Engineer: A lone tryptophan sits among the strands of this binding site, on a non-specific serine/threonine protein kinase from the TACK group. The binder is a nanobody, numbered sequentially.

Target: MWIVVLAFRERVEKKLHEEEKEYEIEQLMKEKRSEEYEVLEEVFDRSTLMVIYDFMNSGTIDRIYGVVKAGKESRVYWGKDKAGNELAIKIYLTVSAEFRKGMLKYIEGDPRFKNVKRDTRSLIFAWAQKEFKNLEQALAAKVRVPKPIAVRNNVLIMEFIGKNGIGAPSMKEQPPENPERIYKMLITYLKRLYQKAELVHGDLSEYNIMIWKGRPVLFDMSQAVPLSHPMADFLLNRDIANINRFFHRLGVKVLPPNEFHRVVTGIGSA

Starting binder: QVQLVESGGGLVQVGGSLRLSCVVSGSLFSLALVGWYRQAPGKRREMVADIGILSPPEYAGSVKGRFTISRDNAKKTSYLQMNNVKPEDTGVYYCRLLGSGDYWGQGTQVTVSS

Predicted complex (target, then binder):
Amino acid sequence: MWIVVLAFRERVEKKLHEEEKEYEIEQLMKEKRSEEYEVLEEVFDRSTLMVIYDFMNSGTIDRIYGVVKAGKESRVYWGKDKAGNELAIKIYLTVSAEFRKGMLKYIEGDPRFKNVKRDTRSLIFAWAQKEFKNLEQALAAKVRVPKPIAVRNNVLIMEFIGKNGIGAPSMKEQPPENPERIYKMLITYLKRLYQKAELVHGDLSEYNIMIWKGRPVLFDMSQAVPLSHPMADFLLNRDIANINRFFHRLGVKVLPPNEFHRVVTGIGSA
Amino acid sequence: QVQLVESGGGLVQVGGSLRLSCVVSGSLFSLALVGWYRQAPGKRREMVADIGILSPPEYAGSVKGRFTISRDNAKKTSYLQMNNVKPEDTGVYYCRLLGSGDYWGQGTQVTVSS
């Protein structure tokens, strides 16, 4: 009798706590004109806060500390799960007109995302799902990417590449000490991505490659497309050109573009 | 241009109280982790407290229960309330803002006298 009453009270107390959190979010939204609300609006909108609270209730997220990378269309936050593992929490916020056109090109040619509605909300959700799927496929092909953990709506949770809220530097910020070794590893990554994951990265450059524990990490898989995508070969050649330009500037004797392409695709080599 | 200015340091008697303030300009304060660190003479800089955007405050074991960190996003200010201070709390206290960059203030001296 008392044990059943205590269990019932505990369930009621949990429900009331959840309702208090939802009410708190609603009060913040209603106080839109306050200086604090204006700043909180830049952090999370109401629907995003509900997704975050759902992840906190499930234990996928325990803490969110602050932003560590800010862009026009998305932000990455540093957090932790209950076990203390560091998380990157990427939140897609908005879509510029130019970014929207780019998103449609990648989504429309991707058979994994047929029948995506063209409204901003649907595009943002599809883009987050696309990045999660691309991360899963790259990881399975043994390409070093942030391990994907969860995705819901506009919220993507993945491994934090760095320590104590300080992200690993990009290759732009800190060029590699042994650029020839890193160049060869990137050729191997593109080969694995192409041949095993059947993906082309589509936006590879020194700005979205980190160096962490002596290895390159590809941290923006959002634009990656399957090999069946009409733009796949164009995007592969662009990736090759970007990588070669960067490593050439560092003094590396880079592969000619056609040879690099043959190594990656396996066409004409073996 | 991000600037952090600490204030409120000074001389305080053992068992007394002191409130440090850190005013931040030129950043999105509400999006960042705010922290307080201290450095005693001859020792390394150590974390005292920090507070995130959706996290409870966190404290070093040596100050838990005596110090309280808070933030006022409208004023872009963080506070460190120091209660029941001890001689070992003596040092230079630094404000830290960790967001899209990692920023430090110049520090404010706290001296606990017996």

Analyst: That tryptophan is W78. The binder's CDR loops lie against it and the target strand running through R63, I64, Y65 and V67. Every complex here is a model, so every binding outcome is a prediction rather than a measurement.

Engineer: Does S55D improve binding, or is it a liability?

Analyst: It's a large predicted liability. In CDR2, S55 rests against target R63 and Y65. Aspartate might seem a good partner for arginine, but no reliable pose emerges. The spot may suit only a small, neutral residue.

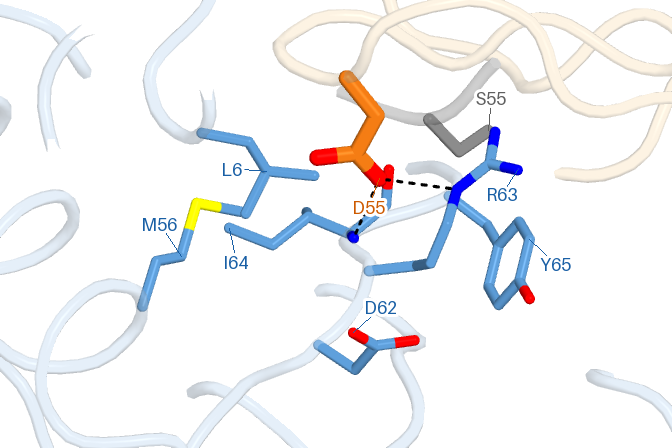
S55D near target R63 and Y65, with the old side chain gray, the new one orange and the target blue. Only one of the repeated predictions is pictured each time, with dashes for its possible hydrogen bonds; some don't hold up in repeat predictions, and the text doesn't count them.

Engineer: Is binding enhanced by G99F?

Analyst: Yes, it's predicted to be. G99 in CDR3 only grazes target V67 and V68, while phenylalanine settles against V67, plausibly adding nonpolar contact. This becomes the parent sequence.

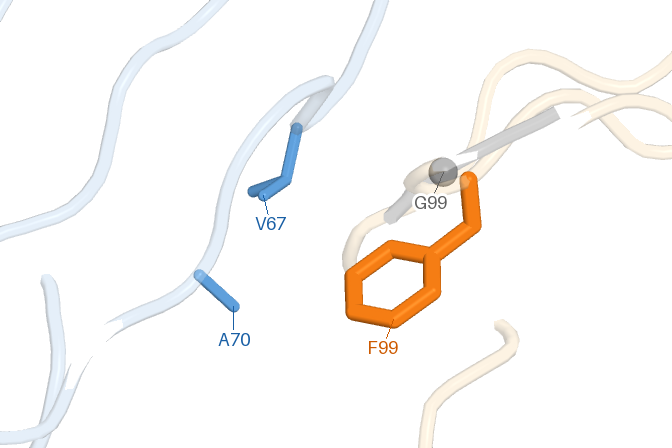
G99F with target V67 and A70.

Engineer: What happens to affinity with E58S+L98V?

Analyst: Predicted affinity falls steeply, and the pose becomes uncertain. In CDR2, E58 forms a salt bridge with target R63 and a hydrogen bond to Y65. In CDR3, L98 lies against target W78 and G165. Losing either the charge or the reach could be responsible.

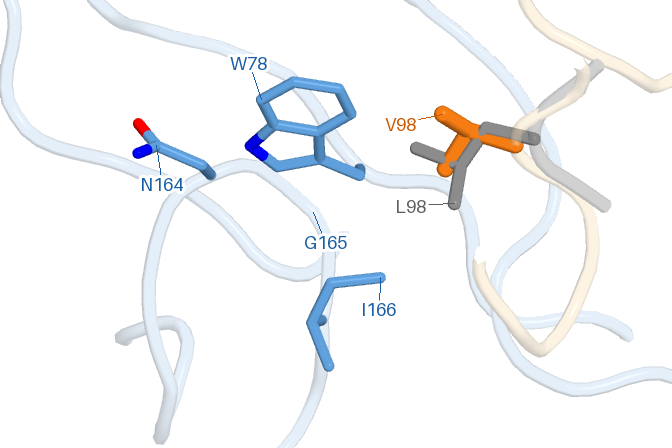
L98V with target W78 and G165.

Engineer: Does S30N+S100Q enhance binding?

Analyst: Yes, in the model it does. S30 in CDR1 brushes target V39, and asparagine makes no lasting contact. Position 100 in CDR3 keeps its backbone hydrogen bond to target V67, while glutamine also reaches V68, K69 and A70, hydrogen bonding to the A70 backbone. Binder I53 picks up target G66. Glutamine looks the likelier contributor, though this round can't separate the mutations. Both join the parent sequence.

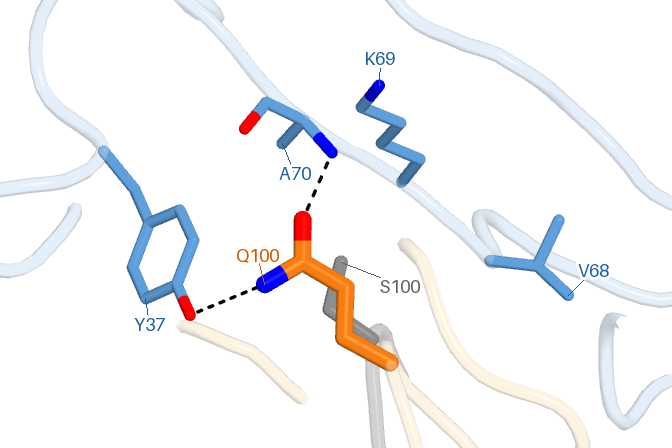
S100Q with target V68, K69 and A70, the old binder overlaid on the new pose.

Engineer: Should Q100A bind worse than the parent sequence?

Analyst: Yes, it's expected to bind far worse. The contacts with target V67 through A70 vanish and the binder shifts. Alanine ends up against target F44 and Y77, with a backbone hydrogen bond to I64, and binder L54 leaves target M56. Glutamine apparently helps hold the binder in register.

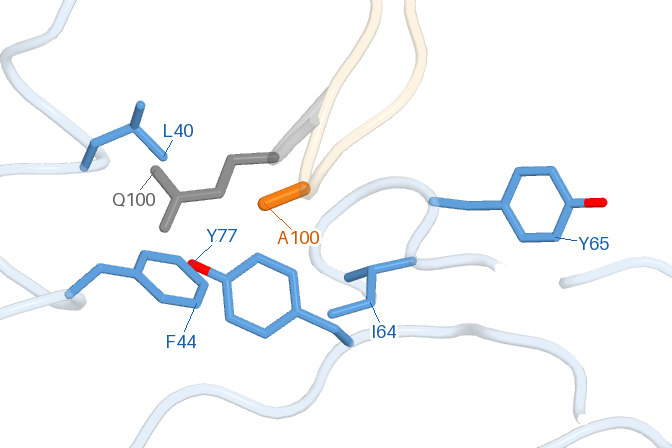
Q100A with target F44, I64 and Y77, the old binder overlaid on the new pose.

Engineer: Is N30F an improvement or a liability?

Analyst: A severe predicted liability, with no dependable pose. N30 has no persistent target contact, so lost contacts don't explain it. A bulky ring may disturb CDR1 where small polar residues fit.

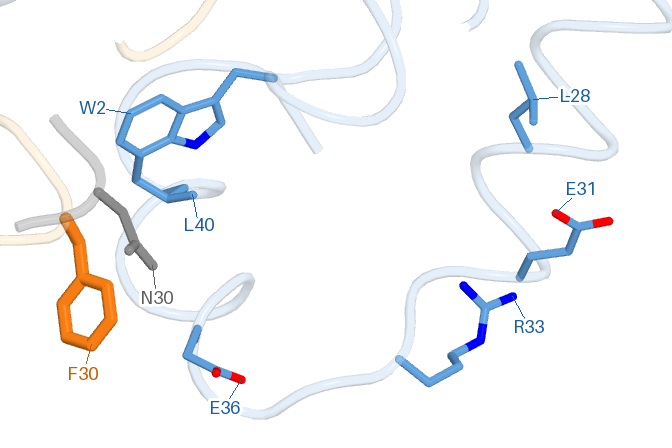
N30F with target R33, E36 and L40.

Engineer: Is binding enhanced by S55L?

Analyst: No, predicted binding is greatly diminished, and the model can't place the binder confidently. Both leucine and aspartate now fare poorly beside target R63 and Y65, suggesting that size matters here more than charge.

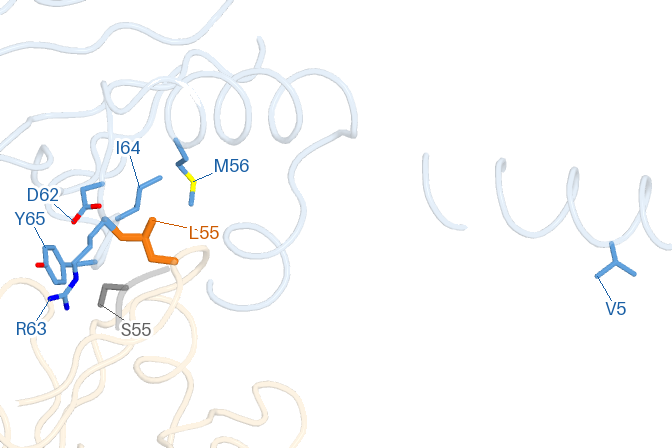
S55L with target R63, I64 and Y65.

Engineer: What does L28A+G52L do to affinity?

Analyst: Computed affinity drops sharply, leaving no trustworthy pose. L28 in CDR1 has no regular target contact, and G52 in CDR2 just skims target I64 and Y65. Leucine could crowd that strand, or alanine could weaken CDR1's own packing.

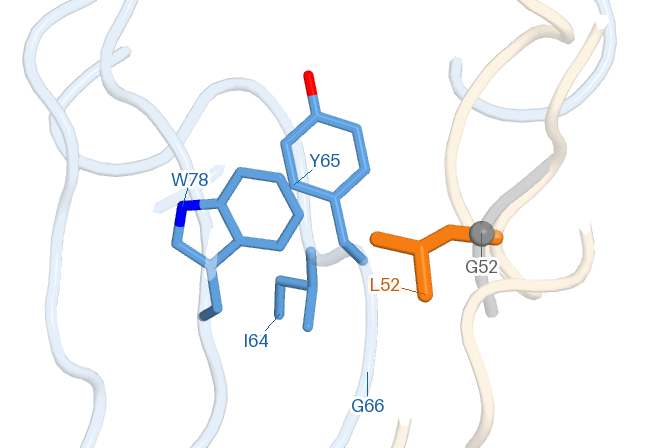
G52L near target I64 and Y65, the variant overlaid on the earlier pose.

Engineer: Does L54Y enhance binding?

Analyst: No, it greatly reduces predicted binding, and the pose is unresolved. L54 in CDR2 nestles against target M56 and I64, pairing its backbone with I64. Tyrosine is probably too large or polar for that hydrophobic patch.

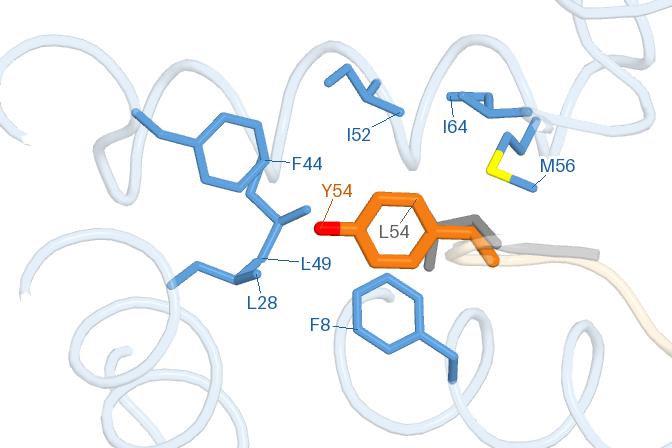
L54Y near target M56 and I64, the variant overlaid on the earlier pose.

Engineer: Would F99D bind worse than the parent sequence?

Analyst: Yes, worse by prediction. Aspartate hardly reaches target V67, where the ring sat, and the pose moves. Binder R96 gains a hydrogen bond to the target's N164 backbone and binder D102 meets target I166, without compensating. A charge beside valine may be unwelcome.

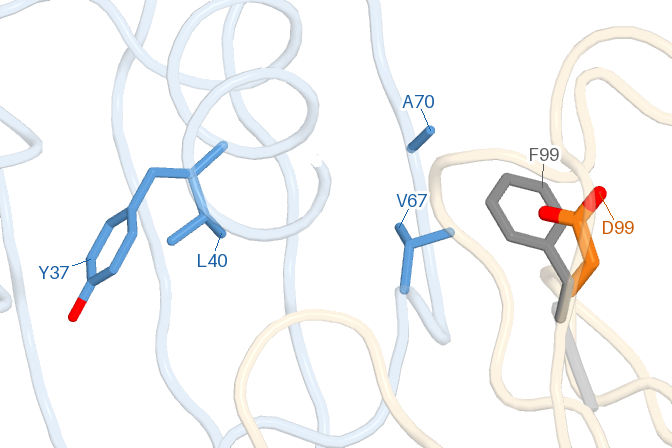
F99D with target L40, V67 and A70.

Engineer: Does Q100F help binding or hurt it?

Analyst: It's predicted to hurt badly, with no convincing pose. Phenylalanine can't supply glutamine's side-chain hydrogen bond to the target's A70 backbone. Neither can alanine, so this position seems to prefer a polar side chain.

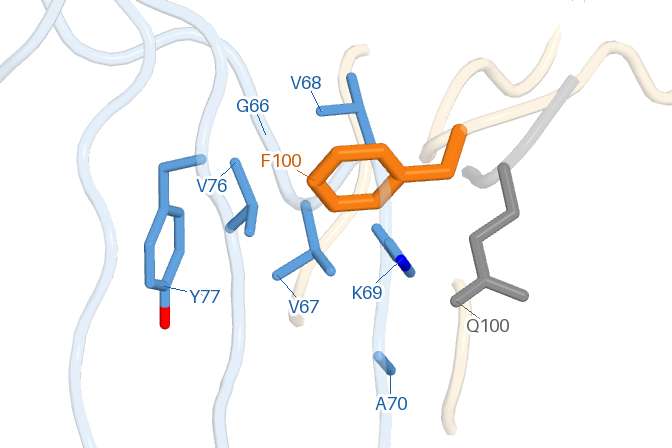
Q100F near target V67 through A70, the variant overlaid on the earlier pose.

Engineer: Is binding enhanced by L31P?

Analyst: No, it's much diminished in the model. L31 in CDR1 leans on target V67 and shares a backbone hydrogen bond with it. Proline keeps the bond but loses the packing, and the binder shifts. Its Q100 slips off target V68 and K69, while its R96, L98 and D102 find N164, V68 and I166, respectively. Leucine's packing likely steadies the pose.

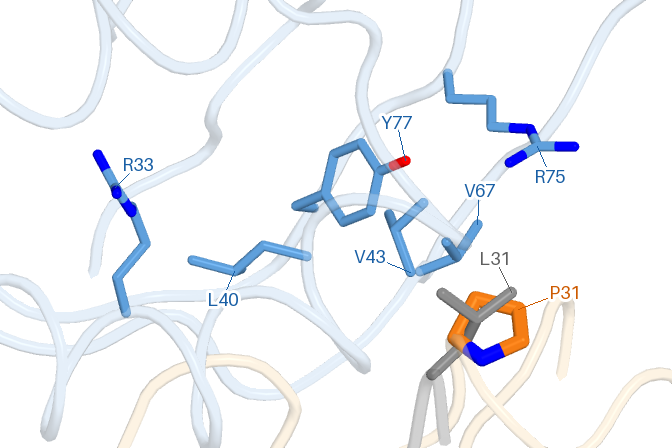
L31P with target V43, V67 and R75.

Engineer: What happens to affinity with L28I+L33I?

Analyst: Predicted affinity falls a long way. In CDR1, position 28 stays off the target, while isoleucine at 33 keeps target Y65 and adds W78. However, binder L98 loses W78, and Q100 loses its backbone bond to target V67. Branching at 33 may displace CDR3, though neither mutation is isolated.

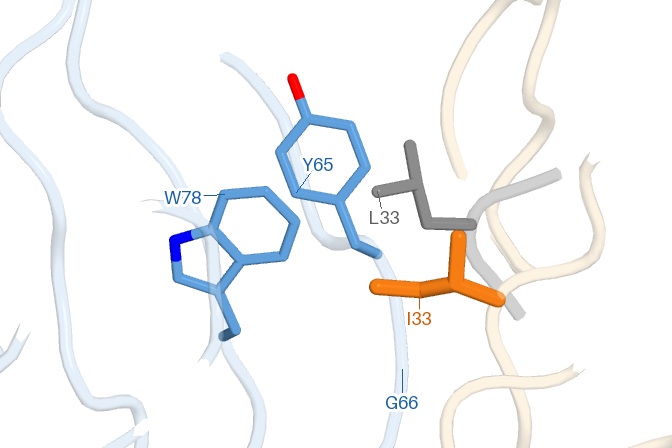
L33I with target Y65, G66 and W78.

Engineer: Does P56L enhance binding?

Analyst: No, it reduces modelled binding. Leucine keeps this CDR2 position against target R63 and adds a hydrogen bond through its backbone, while binder E58 gains packing on target Y65. Those gains don't explain the decline; proline's rigidity may support the loop.

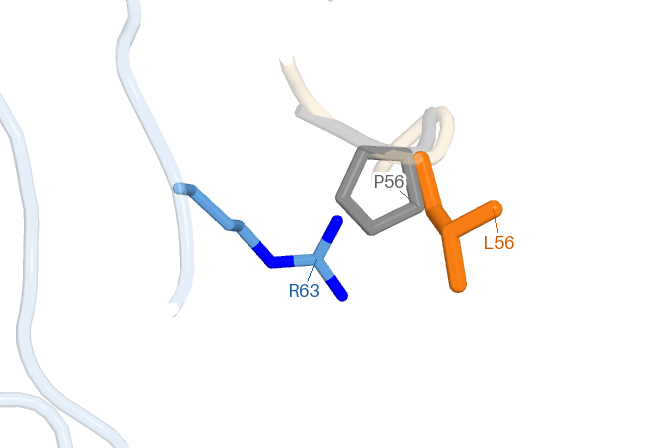
P56L with target R63, the old binder overlaid on the new pose.

Engineer: Should S27D+P57N bind worse than the parent sequence?

Analyst: Yes, it's expected to be weaker. Neither position, in CDR1 and CDR2 respectively, holds the target before or after. Binder I53 loses its packing on target I64, hinting at an indirect change in loop shape from either mutation.

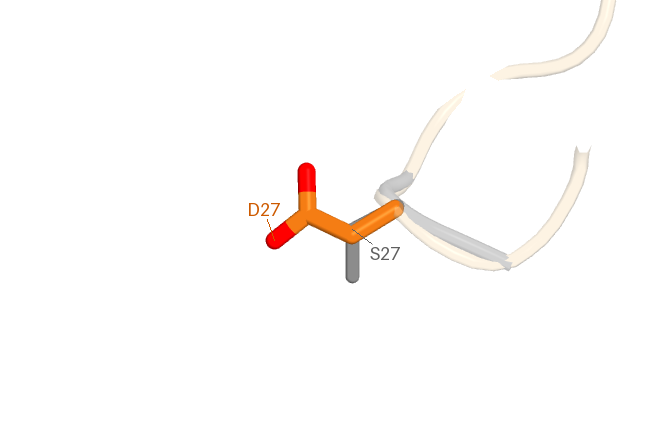
S27D, the old binder overlaid on the new pose, with no target residue close enough to draw.

Engineer: Does F99A improve binding, or is it a liability?

Analyst: It improves predicted binding and becomes the parent sequence. Alanine scarcely meets target V67, and binder I53 loses target G66, so contacts don't explain the gain. The ring is evidently dispensable. Given the glycine and aspartate results, an uncharged residue less flexible than glycine may be what suits this loop.

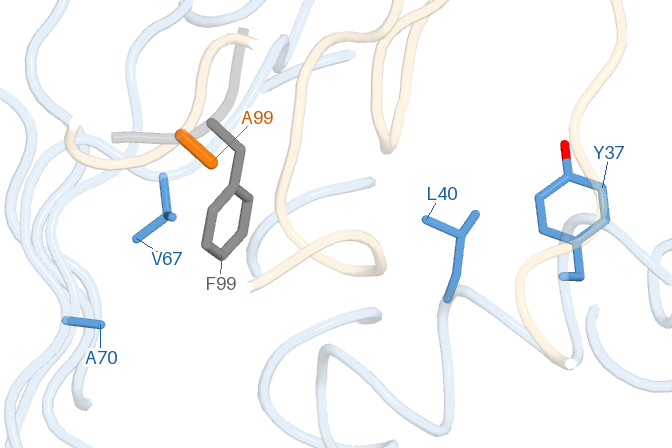
F99A with target L40, V67 and A70.

Engineer: Is binding enhanced by L54R?

Analyst: No, predicted binding is heavily diminished, without a settled pose. L54 sits against target L40, M56 and I64. Arginine brings length and charge to that greasy patch and, like tyrosine, seems a poor fit.

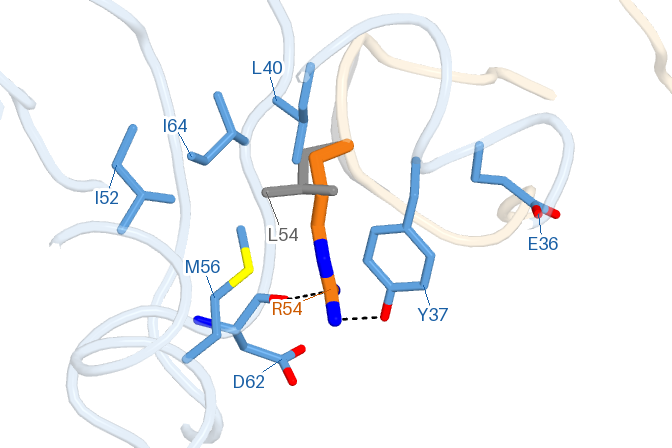
L54R with target L40, M56 and I64.

Engineer: Which design comes out best overall?

Analyst: The one carrying S30N+G99A+S100Q. It has a confidently modelled interface and is predicted to bind far better than the start.

Final binder: QVQLVESGGGLVQVGGSLRLSCVVSGSLFNLALVGWYRQAPGKRREMVADIGILSPPEYAGSVKGRFTISRDNAKKTSYLQMNNVKPEDTGVYYCRLLAQGDYWGQGTQVTVSS

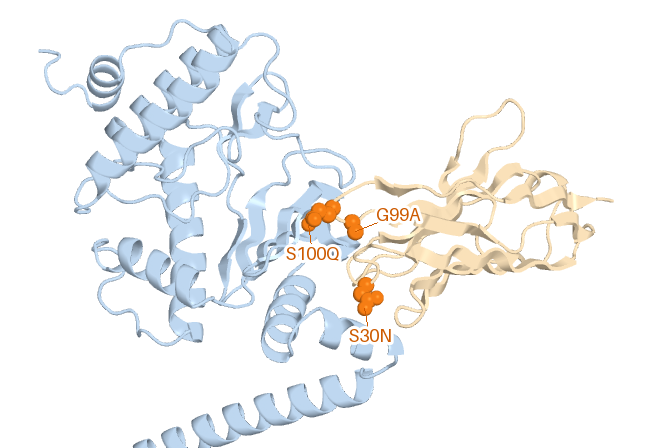
The final complex, target pale blue and binder pale orange, with side chains changed from the start as orange spheres.

Engineer: So what does this target want from a binder?

Analyst: The predictions favor backbone pairing along its strand, with binder I53 bonding to target I64 and Y65, L54 to I64, and both L31 and Q100 to V67. Aliphatic side chains surround those bonds: L31 on target V43 and V67, I53 on F44 and Y77, L54 on L40 and M56, and L33 and L98 on W78. At the edges, binder E58 pairs with target R63, and Q100 reaches the A70 backbone.

They also favor small polar residues at binder positions 30 and 55, proline at 56 and alanine at 99. Avoid enlarging 54 or 55, or placing an aromatic ring at 30, proline at 31, an acid at 99 or a nonpolar residue at 100. Changes at 28, 33, 52, 58 and 98 also look risky, though that evidence comes only from paired mutations.